The target is the flagellar protein FliS from Sulfobacillus.

Target sequence: MRRGNIFMDMDASLSAYQQSQVLSDNPDYLGRELYRAVYRDLLSMKSALEQQKWDQLVNQGTHAQWIISALHDVADTSTRAGQDFKTLHRGLWEYLNDIMRRHDSKTLEEVTQVVVDLIHQLDQRLSVSDNRQVAGLGWSG

Starting minibinder sequence: MTFDEIREELFESLKEKLGEEFSEYSLQILVIHLRLFARGPIESGKSREEVIEILAKKGKKFLEEK

Predicted starting complex, target first:
């Protein structure tokens, strides 16, 4: 049951993300993996638009929307960053809907670049954290 | 012009408008979000300064939403 249903992966991903925030020193790892999953959906949507495979477009678009909705729902609004993420995720969700309804490849390109930017921002944060781990004093100088 | 070409100037404009209480990380996320609203102003033929002002005002408005 737990391994075989990739379409139920939203509940598993949300639970893993919440547990990672509690159990991890740096919960950005799971957040980055969720944005990478969105990125893969966006690439599939681009292929679907080019090939006019509308069922695939909707399948992958709604899967991306489920990931974004989960990120939106768990954002910690007690921080400014969490408020920014919550607003951004609502915007992304709405644009995904526009892409699926209007077959708007320009909007898809812009959303894709936003997700790339988010992944890069998290990469930078995780790289700084990794440098602190190296030799224990990588940034104290 | 492209969004990437104005991105740093937009960041500095937001930093000045919002003051020192906002972290660099928060401002970077806000700038990333503003890409979603840049196509219209850029394609309308407005000047670089006008585009940056439009986007900075939009960013400030996002922070005022409840």
């Amino acid at each position: 049951m737990r391994r075989g249903n990739i379409f139920m992966d939203m509940d598993a991903s949300l639970s893993a993300y919440q547990q990672s925030q509690v159990l991890s020193d740096n919960p950005d790892y799971l957040g980055r993996e969720l944005y990478r999953a969105v990125y893969r959906d966006l690439l599939s949507m681009k292929s679907a638009l080019e090939q006019q495979k509308w069922d695939q477009l909707v399948n992958q678009g709604t899967h991306a929307q489920w990931i974004i909705s989960a990120l939106h729902d768990v954002a910690d609004t007690s921080t400014r960053a969490g408020q920014d993420f919550k607003t951004l995720h609502r915007g992304l969700w709405e644009y995904l809907n526009d892409i699926m309804r209007r077959h708007d490849s320009k909007t898809l390109e812009e959303v894709t670049q936003v997700v790339v930017d988010l992944i890069h921002q998290l990469d930078q944060r995780l790289s700084v954290s990794d440098n602190r781990q190296v030799a224990g004093l990588g940034w104290s100088g | 012009m492209t969004f990437d070409e104005i991105r740093e100037e937009l960041f500095e404009s937001l930093k000045e408008k919002l003051g020192e209480e906002f972290s660099e990380y928060s401002l970077q996320i806000l700038v990333i979000h503003l890409r979603l609203f840049a196509r219209g102003p850029i394609e309308s033929g407005k000047s670089r300064e006008e585009v940056i002002e439009i986007l900075a005002k939009k960013g400030k408005k996002f922070l005022e939403e409840k």

All structures and binding effects described here are computed predictions, not measurements.

Problem 1. Lys66 is the binder's last residue. What does Lys66 to Gln do?

Solution. Predicted binding is improved. The starting design has no reliable placement on FliS, whereas the variant docks with Gln66 against target Gln83 and hydrogen-bonded to target Thr87. A neutral amide can both donate and accept hydrogen bonds, which may suit this polar patch. The variant becomes the template, the best design so far, on which the next edit is made.

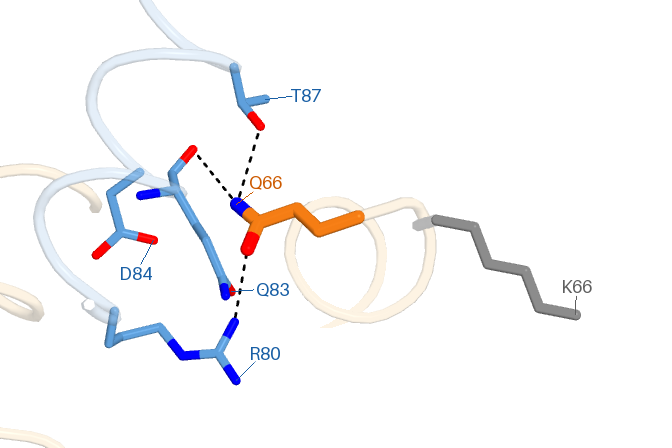
Lys66 to Gln, with the old side chain in gray, the new one in orange, and target Arg80, Gln83, Asp84 and Thr87 in blue. Here and below, any dashes link polar atoms that lie close in one sampled model; the text goes by what most predictions agree on, which may be fewer bonds.

Problem 2. In the binder's third helix, how does Phe62 to Ile compare with the template?

Solution. The variant is predicted to bind more tightly. Both side chains only graze target Thr87, so their own contacts do not explain the gain. Binder Gln66 adds a hydrogen bond to target Asp84, suggesting that the smaller residue lets the end of the chain settle differently. Ile62 is kept.

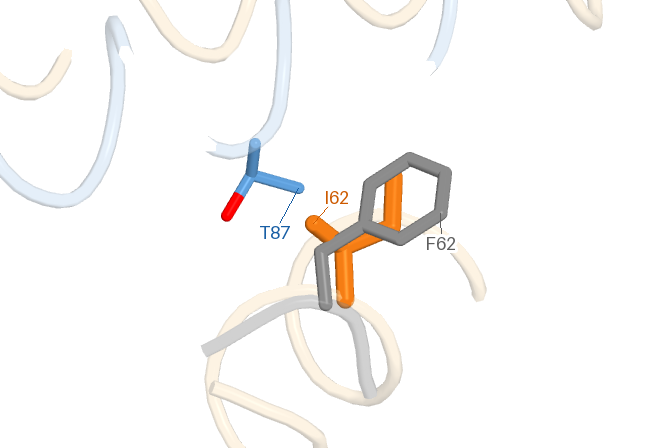
Phe62 to Ile beside target Thr87.

Problem 3. What follows from Ser26 to Val, early in the binder's second helix?

Solution. This edit is computed to be favorable. Serine hydrogen-bonds to the backbone of target Ala81, while valine rests against that residue. Binder Ile29 also loses its contact with target Asp84. In this setting, a small nonpolar contact appears to be worth more than what is given up. Val26 joins the template.

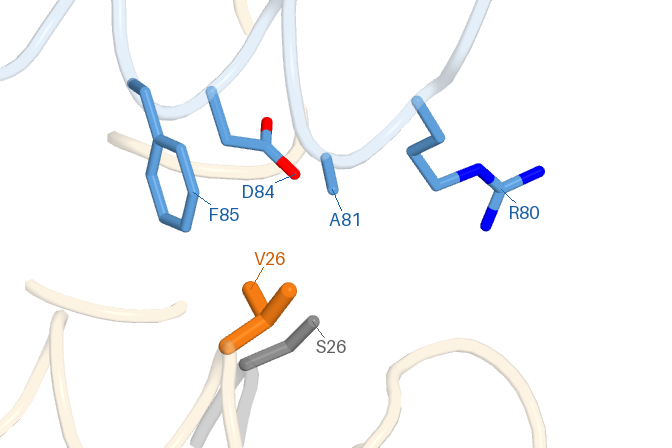
Ser26 to Val with target Arg80, Ala81, Asp84 and Phe85.

Problem 4. Phe22 lies in the loop before the binder's second helix. How does Phe22 to Asp fare?

Solution. Predicted binding is greatly reduced. The phenyl ring lies against target Arg80, and with aspartate no convincing complex forms. An acid might seem a natural partner for arginine, but arginine also offers a flat guanidinium group and a hydrocarbon stem, which a ring probably covers better. Phe22 stays.

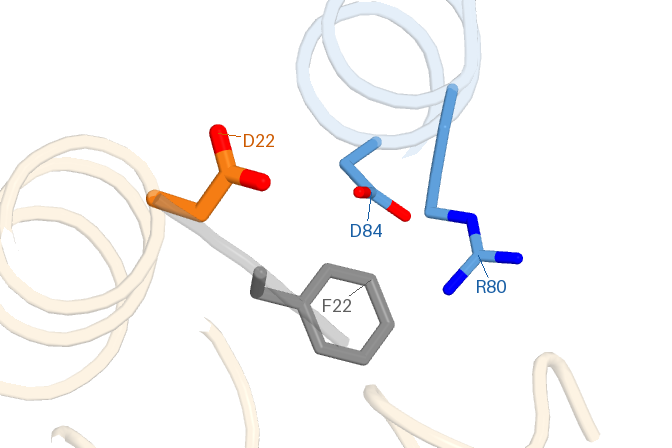
Phe22 to Asp, overlaid on the template's pose, with target Arg80 and Asp84.

Problem 5. What is the effect of Leu63 to Glu in the binder's third helix?

Solution. The variant is predicted to bind far more weakly. Leucine sits against target Asp84, and the glutamate variant has no dependable docking position. Bringing two negative charges together is a likely cause, so the template keeps Leu63.

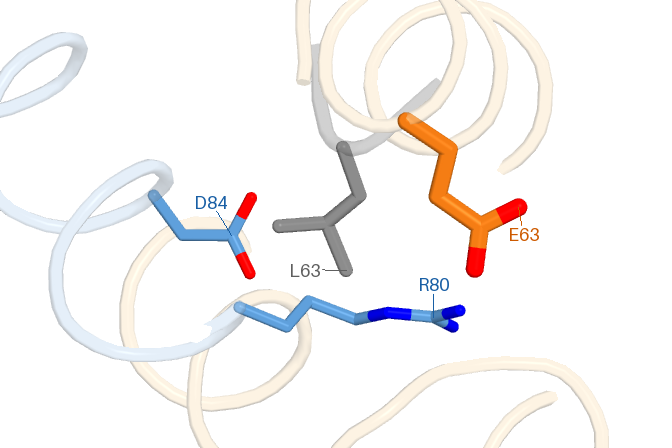
Leu63 to Glu, placed on the template's pose, near target Arg80 and Asp84.

Problem 6. This step combines Phe37 to Ile and Glu43 to Ile in the binder's second helix. What happens?

Solution. The pair is computed to be strongly unfavorable and is dropped. In the template, Phe37 only brushes target Tyr95, as Glu43 does target Lys106, yet the variant cannot be placed with confidence. Such light contacts do not explain the loss, and this step cannot separate the edits.

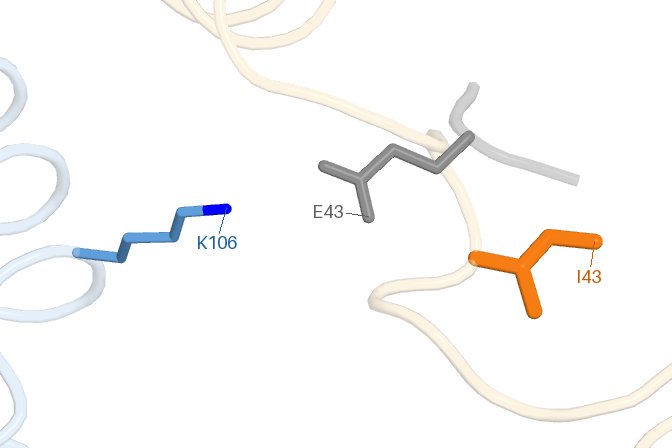
Glu43 to Ile, overlaid on the template's pose, beside target Lys106.

Problem 7. What does the binder edit Phe37 to Ile do alone?

Solution. Predicted binding is sharply reduced. Isoleucine skims target Tyr95 much as phenylalanine does, and binder Leu36 even gains contact with target Leu92. The interface offers no explanation, though the ring may support the binder's own fold. This edit could account for step 6 without any harm from Ile43, and Phe37 is retained.

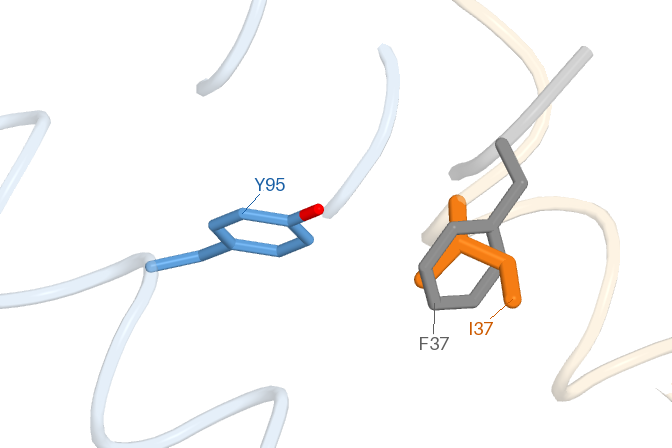
Phe37 to Ile next to target Tyr95.

Problem 8. How does the binder respond to the loop edits Glu21 to Arg and Phe22 to Asp together?

Solution. It is predicted to bind much more weakly, and neither edit is kept. In the template, Glu21 just reaches target Arg80 and Phe22 leans on it, while the variant finds no settled position. Asp22 alone has a similar effect in step 4, so all that can be said of Arg21 is that it brings no rescue.

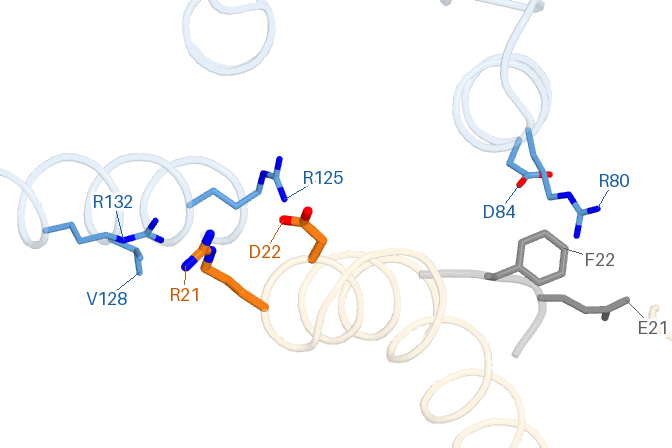
Glu21 to Arg and Phe22 to Asp, laid onto the template's pose, with target Arg80, Asp84 and Arg125.

Problem 9. What comes of pairing Ile29 to Leu, in the binder's second helix, with Ile62 to Lys in its third?

Solution. Predicted binding is heavily reduced, and the template stands. Ile29 nestles against target Phe85, Leu118 and Gln121, and Ile62 lightly meets target Thr87 and Leu88. The variant's placement is uncertain. Leucine's different branching may fit poorly, or lysine may bring charge too near a nonpolar surface.

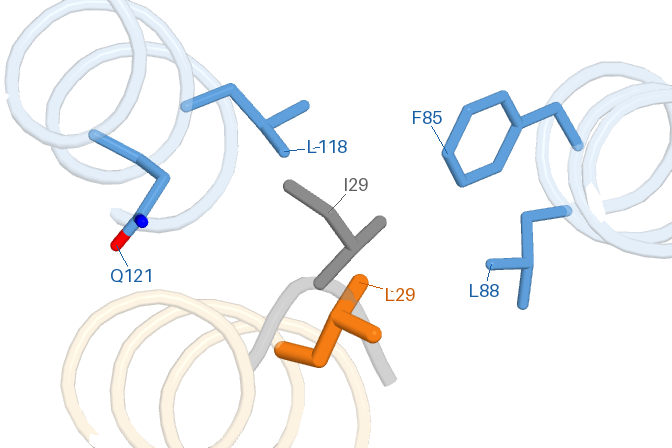
Ile29 to Leu, superimposed on the template's pose, among target Phe85, Leu88, Leu118 and Gln121.

Problem 10. His33 sits midway along the binder's second helix. What does His33 to Phe do?

Solution. The edit is computed to be highly unfavorable. Histidine contacts target Leu88, Leu92 and Leu118, a patch that looks suited to phenylalanine, yet the variant has no well-defined binding mode. Histidine's smaller ring or its polar nitrogens may matter in ways these contacts do not reveal. His33 remains.

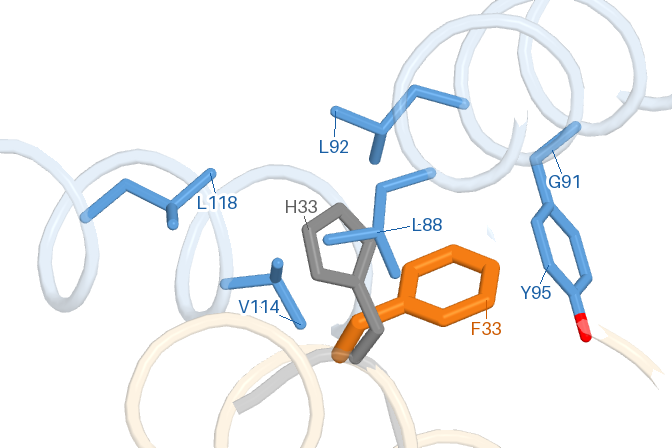
His33 to Phe with target Leu88, Leu92, Tyr95, Val114 and Leu118.

Problem 11. Near the end of the binder's second helix, how does Glu43 to Pro fare?

Solution. The variant is predicted to bind far more weakly and is set aside. Glutamate has only a glancing contact with target Lys106, but with proline the docking becomes unreliable. Proline lacks the backbone hydrogen needed for helical hydrogen bonding, so a distorted helix is a plausible cause.

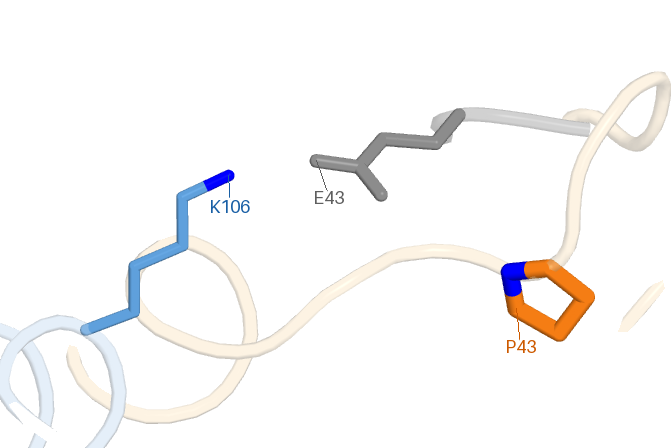
Glu43 to Pro, overlaid on the template's pose, near target Lys106.

Problem 12. What results from Val26 to Trp with Glu43 to Thr, at opposite ends of that binder helix?

Solution. Predicted binding is greatly reduced. Where valine meets target Ala81, tryptophan lies against target Phe85. The binder shifts, its Tyr25 loses contact with Phe85, and Thr43 does not maintain the faint contact with target Lys106. The bulky indole may displace Tyr25, though the edits are not separated. Neither is adopted.

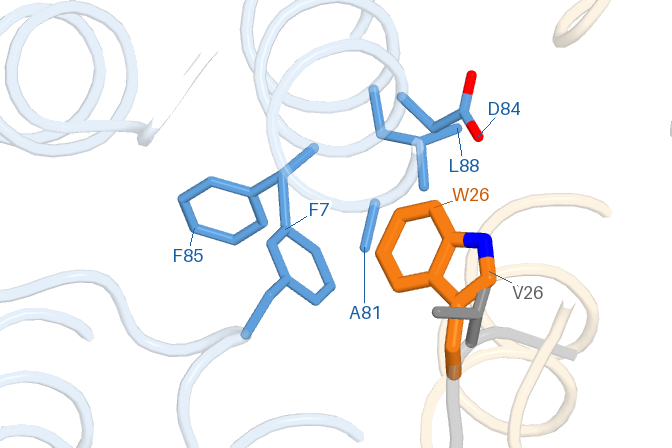
Val26 to Trp with target Ala81, Asp84, Phe85 and Leu88.

Problem 13. Arg39 to Lys exchanges basic residues in the binder's second helix. What is the outcome?

Solution. The exchange is computed to be very unfavorable. Arginine lies along target Lys106, hydrogen-bonds to target Thr107 and forms a salt bridge with target Glu110. Lysine keeps only a slight touch on Lys106, and a new contact between binder Val26 and target Asp84 does not compensate. The site seems to need arginine's reach and branched hydrogen-bonding group as well as its charge. Arg39 stays.

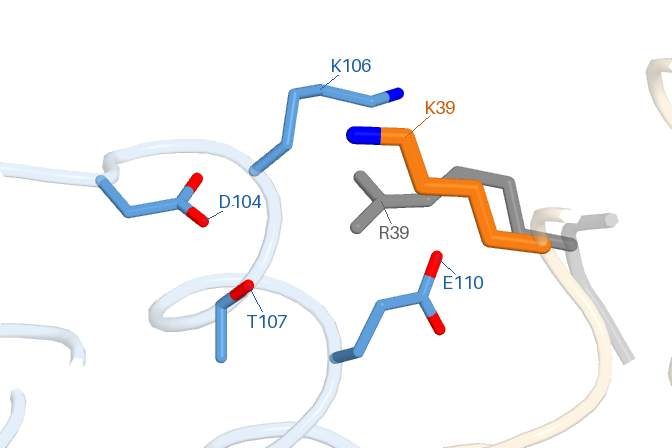
Arg39 to Lys facing target Asp104, Lys106, Thr107 and Glu110.

Problem 14. One turn earlier on the same binder helix, what does Arg35 to His do?

Solution. Predicted binding is markedly reduced. Arginine stretches across target Gln113 and Val114 and forms a salt bridge with target Asp117, whereas the variant lacks a trustworthy placement. Histidine is shorter and mostly neutral, so it probably cannot supply that pairing. The template keeps Arg35.

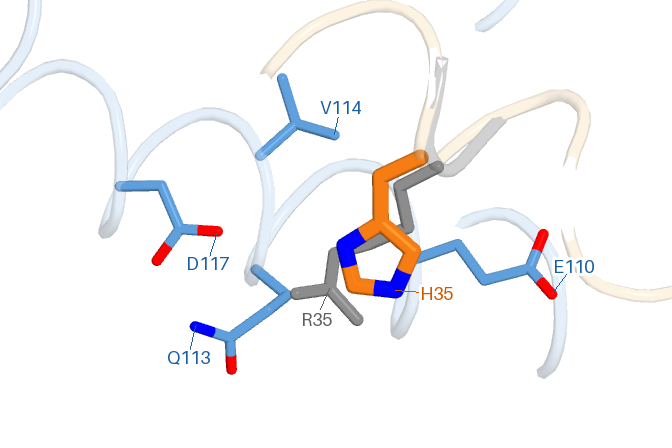
Arg35 to His with target Glu110, Gln113, Val114 and Asp117.

Problem 15. How do Ile29 to Val and Arg39 to Trp act together in the binder's second helix?

Solution. The variant is predicted to bind much more weakly and is discarded. No clear arrangement replaces the one in which Ile29 meets target Phe85, Leu118 and Gln121, and Arg39 engages target Lys106, Thr107 and Glu110. Valine offers less nonpolar surface and tryptophan cannot form a salt bridge, so either or both may be responsible.

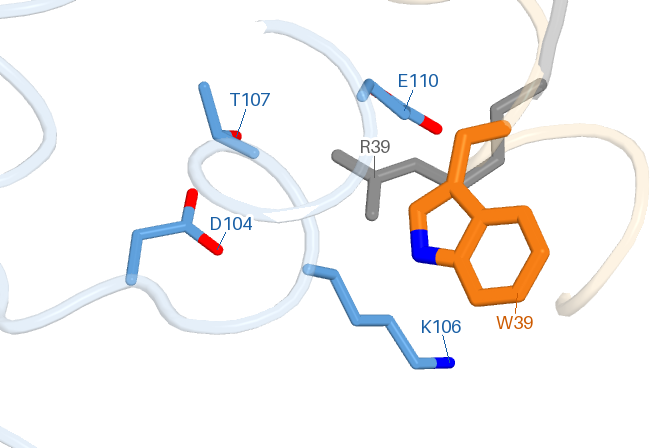
Arg39 to Trp, laid onto the template's pose, near target Lys106, Thr107 and Glu110.

Problem 16. What happens with Phe22 to Tyr in the binder's loop and Val26 to Ser in its second helix?

Solution. Predicted binding is greatly improved, and this variant becomes the template. Tyrosine preserves the ring contact with target Arg80 while adding a hydroxyl. Serine trades valine's contact with target Ala81 for a hydrogen bond to target Asp84, and binder Ile29 regains its contact with Asp84.

This reverses step 3, but the serine replaced there bonds to the backbone of Ala81. Its value may therefore depend on which partner its surroundings let it reach. Tyr22 is never tested alone, so the gain belongs to the pair.

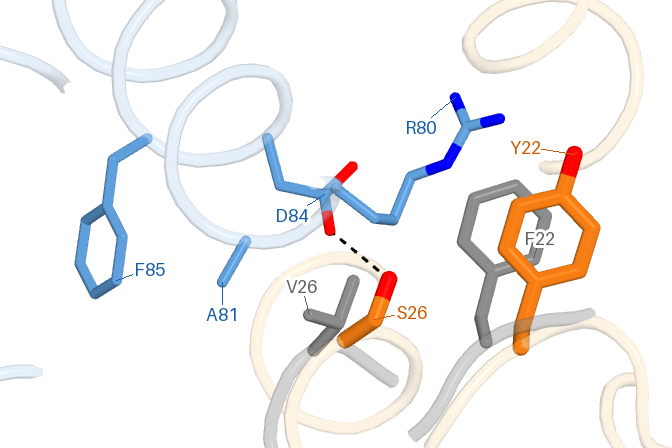
Phe22 to Tyr and Val26 to Ser with target Arg80, Ala81, Asp84 and Phe85.

Problem 17. On this template, what is the effect of Ser26 to Ala with Glu43 to His?

Solution. The combination is computed to be strongly unfavorable and is not carried forward. Alanine touches target Arg80 and Ala81 but cannot make serine's hydrogen bond to target Asp84. His43 gives up the marginal contact with target Lys106, and binder Gln66 loses a hydrogen bond to Arg80. The thinner polar network is a likely cause, although His43 may contribute.

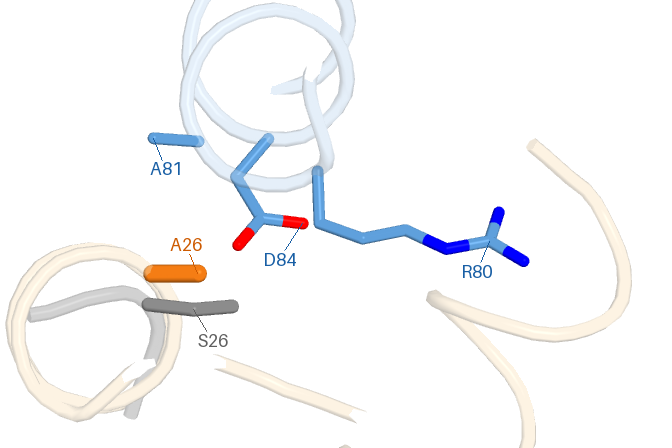
Ser26 to Ala beside target Arg80, Ala81 and Asp84.

Problem 18. How does His33 to Met, in the binder's second helix, compare with the template?

Solution. The variant is predicted to bind far more weakly. Histidine now rests on target Thr87 and Leu88, and with methionine the complex is poorly defined. Together with step 10, this suggests that a compact, partly polar ring fits here better than a more hydrophobic side chain. His33 is retained.

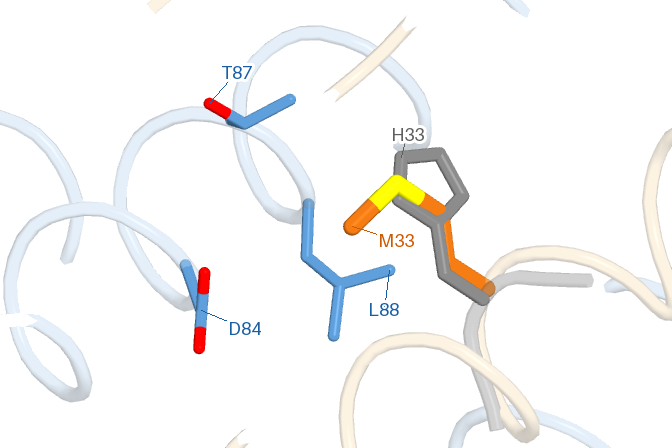
His33 to Met with target Asp84, Thr87 and Leu88.

Problem 19. What do Ser26 to Glu and His33 to Phe do together in that binder helix?

Solution. Predicted binding is severely reduced, so neither is kept. Glutamate forms a salt bridge with target Arg80 and contacts target Ala81, but it puts a negative charge beside target Asp84, serine's former partner. Phe33 keeps histidine's contact with target Leu88 and exchanges target Thr87 for Leu92, Val114 and Leu118.

Meanwhile, binder Ile29 leaves Asp84 and gains target Leu118 and Gln121, and binder Tyr25 loses target Ala81 and Phe85. Charge repulsion and the disturbed Tyr25 plausibly outweigh the new contacts, though each edit's share is unknown.

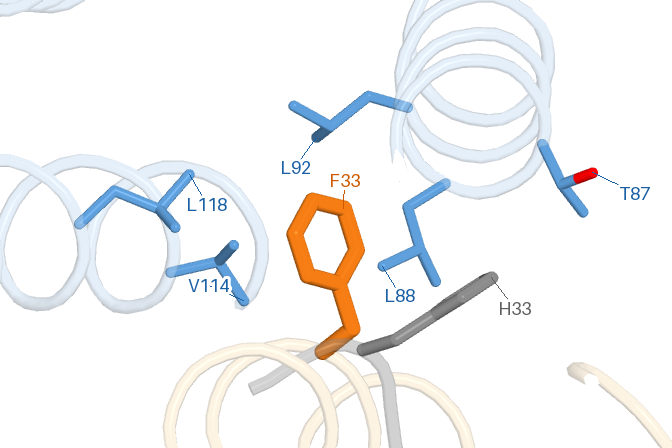
His33 to Phe among target Thr87, Leu88, Leu92, Val114 and Leu118.

The best design overall is the template from step 16, which is predicted to bind far more tightly than the start and has a confidently modelled interface. It carries Phe22 to Tyr, Phe62 to Ile and Lys66 to Gln, with position 26 back at its original serine.

Final sequence: MTFDEIREELFESLKEKLGEEYSEYSLQILVIHLRLFARGPIESGKSREEVIEILAKKGKKILEEQ

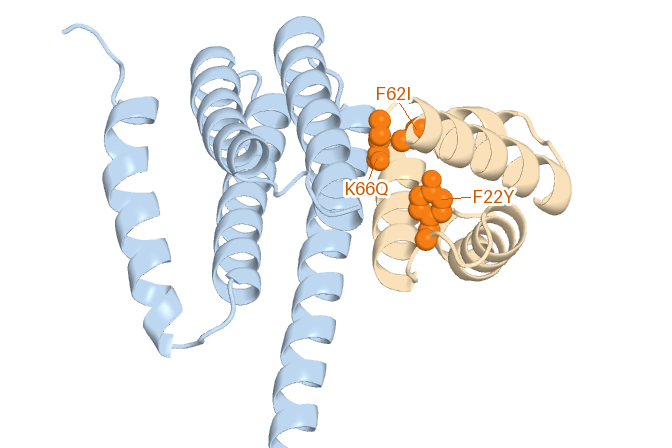
The whole final complex, with the target in pale blue, the binder in pale orange and the side chains that differ from the start as orange spheres.

Against FliS, the predictions favor a binder whose second helix lays mostly nonpolar side chains along the target's helices. Binder Tyr25 and Ile29 cover target Phe85, Ile32 meets target Val114 and Leu118, and Leu36 reaches target Tyr95, Val111 and Val114. The case for Tyr25, Ile32 and Leu36 rests on modelled contacts, since none is edited. At binder position 33, beside target Thr87 and Leu88, histidine is preferred to phenylalanine or methionine.

Around this core, the predictions favor arginines at binder positions 35 and 39, paired with target Asp117 and Glu110 respectively, and binder Arg7 also reaches Asp117. At the other end, they favor an aromatic ring at binder position 22 against target Arg80, best as tyrosine combined with a serine at 26 that bonds to target Asp84. Glutamine suits binder position 66, where it hydrogen-bonds to target Arg80, Asp84 and Thr87. Binder Phe37 and Ile62 are preferred too, despite having little contact with the target.

The predictions argue against acids at binder positions 22 and 63, lysine or histidine in place of the tested arginines, and proline within the main helix. With less certainty, because those edits come in pairs, they also argue against a bulky or acidic side chain at binder position 26.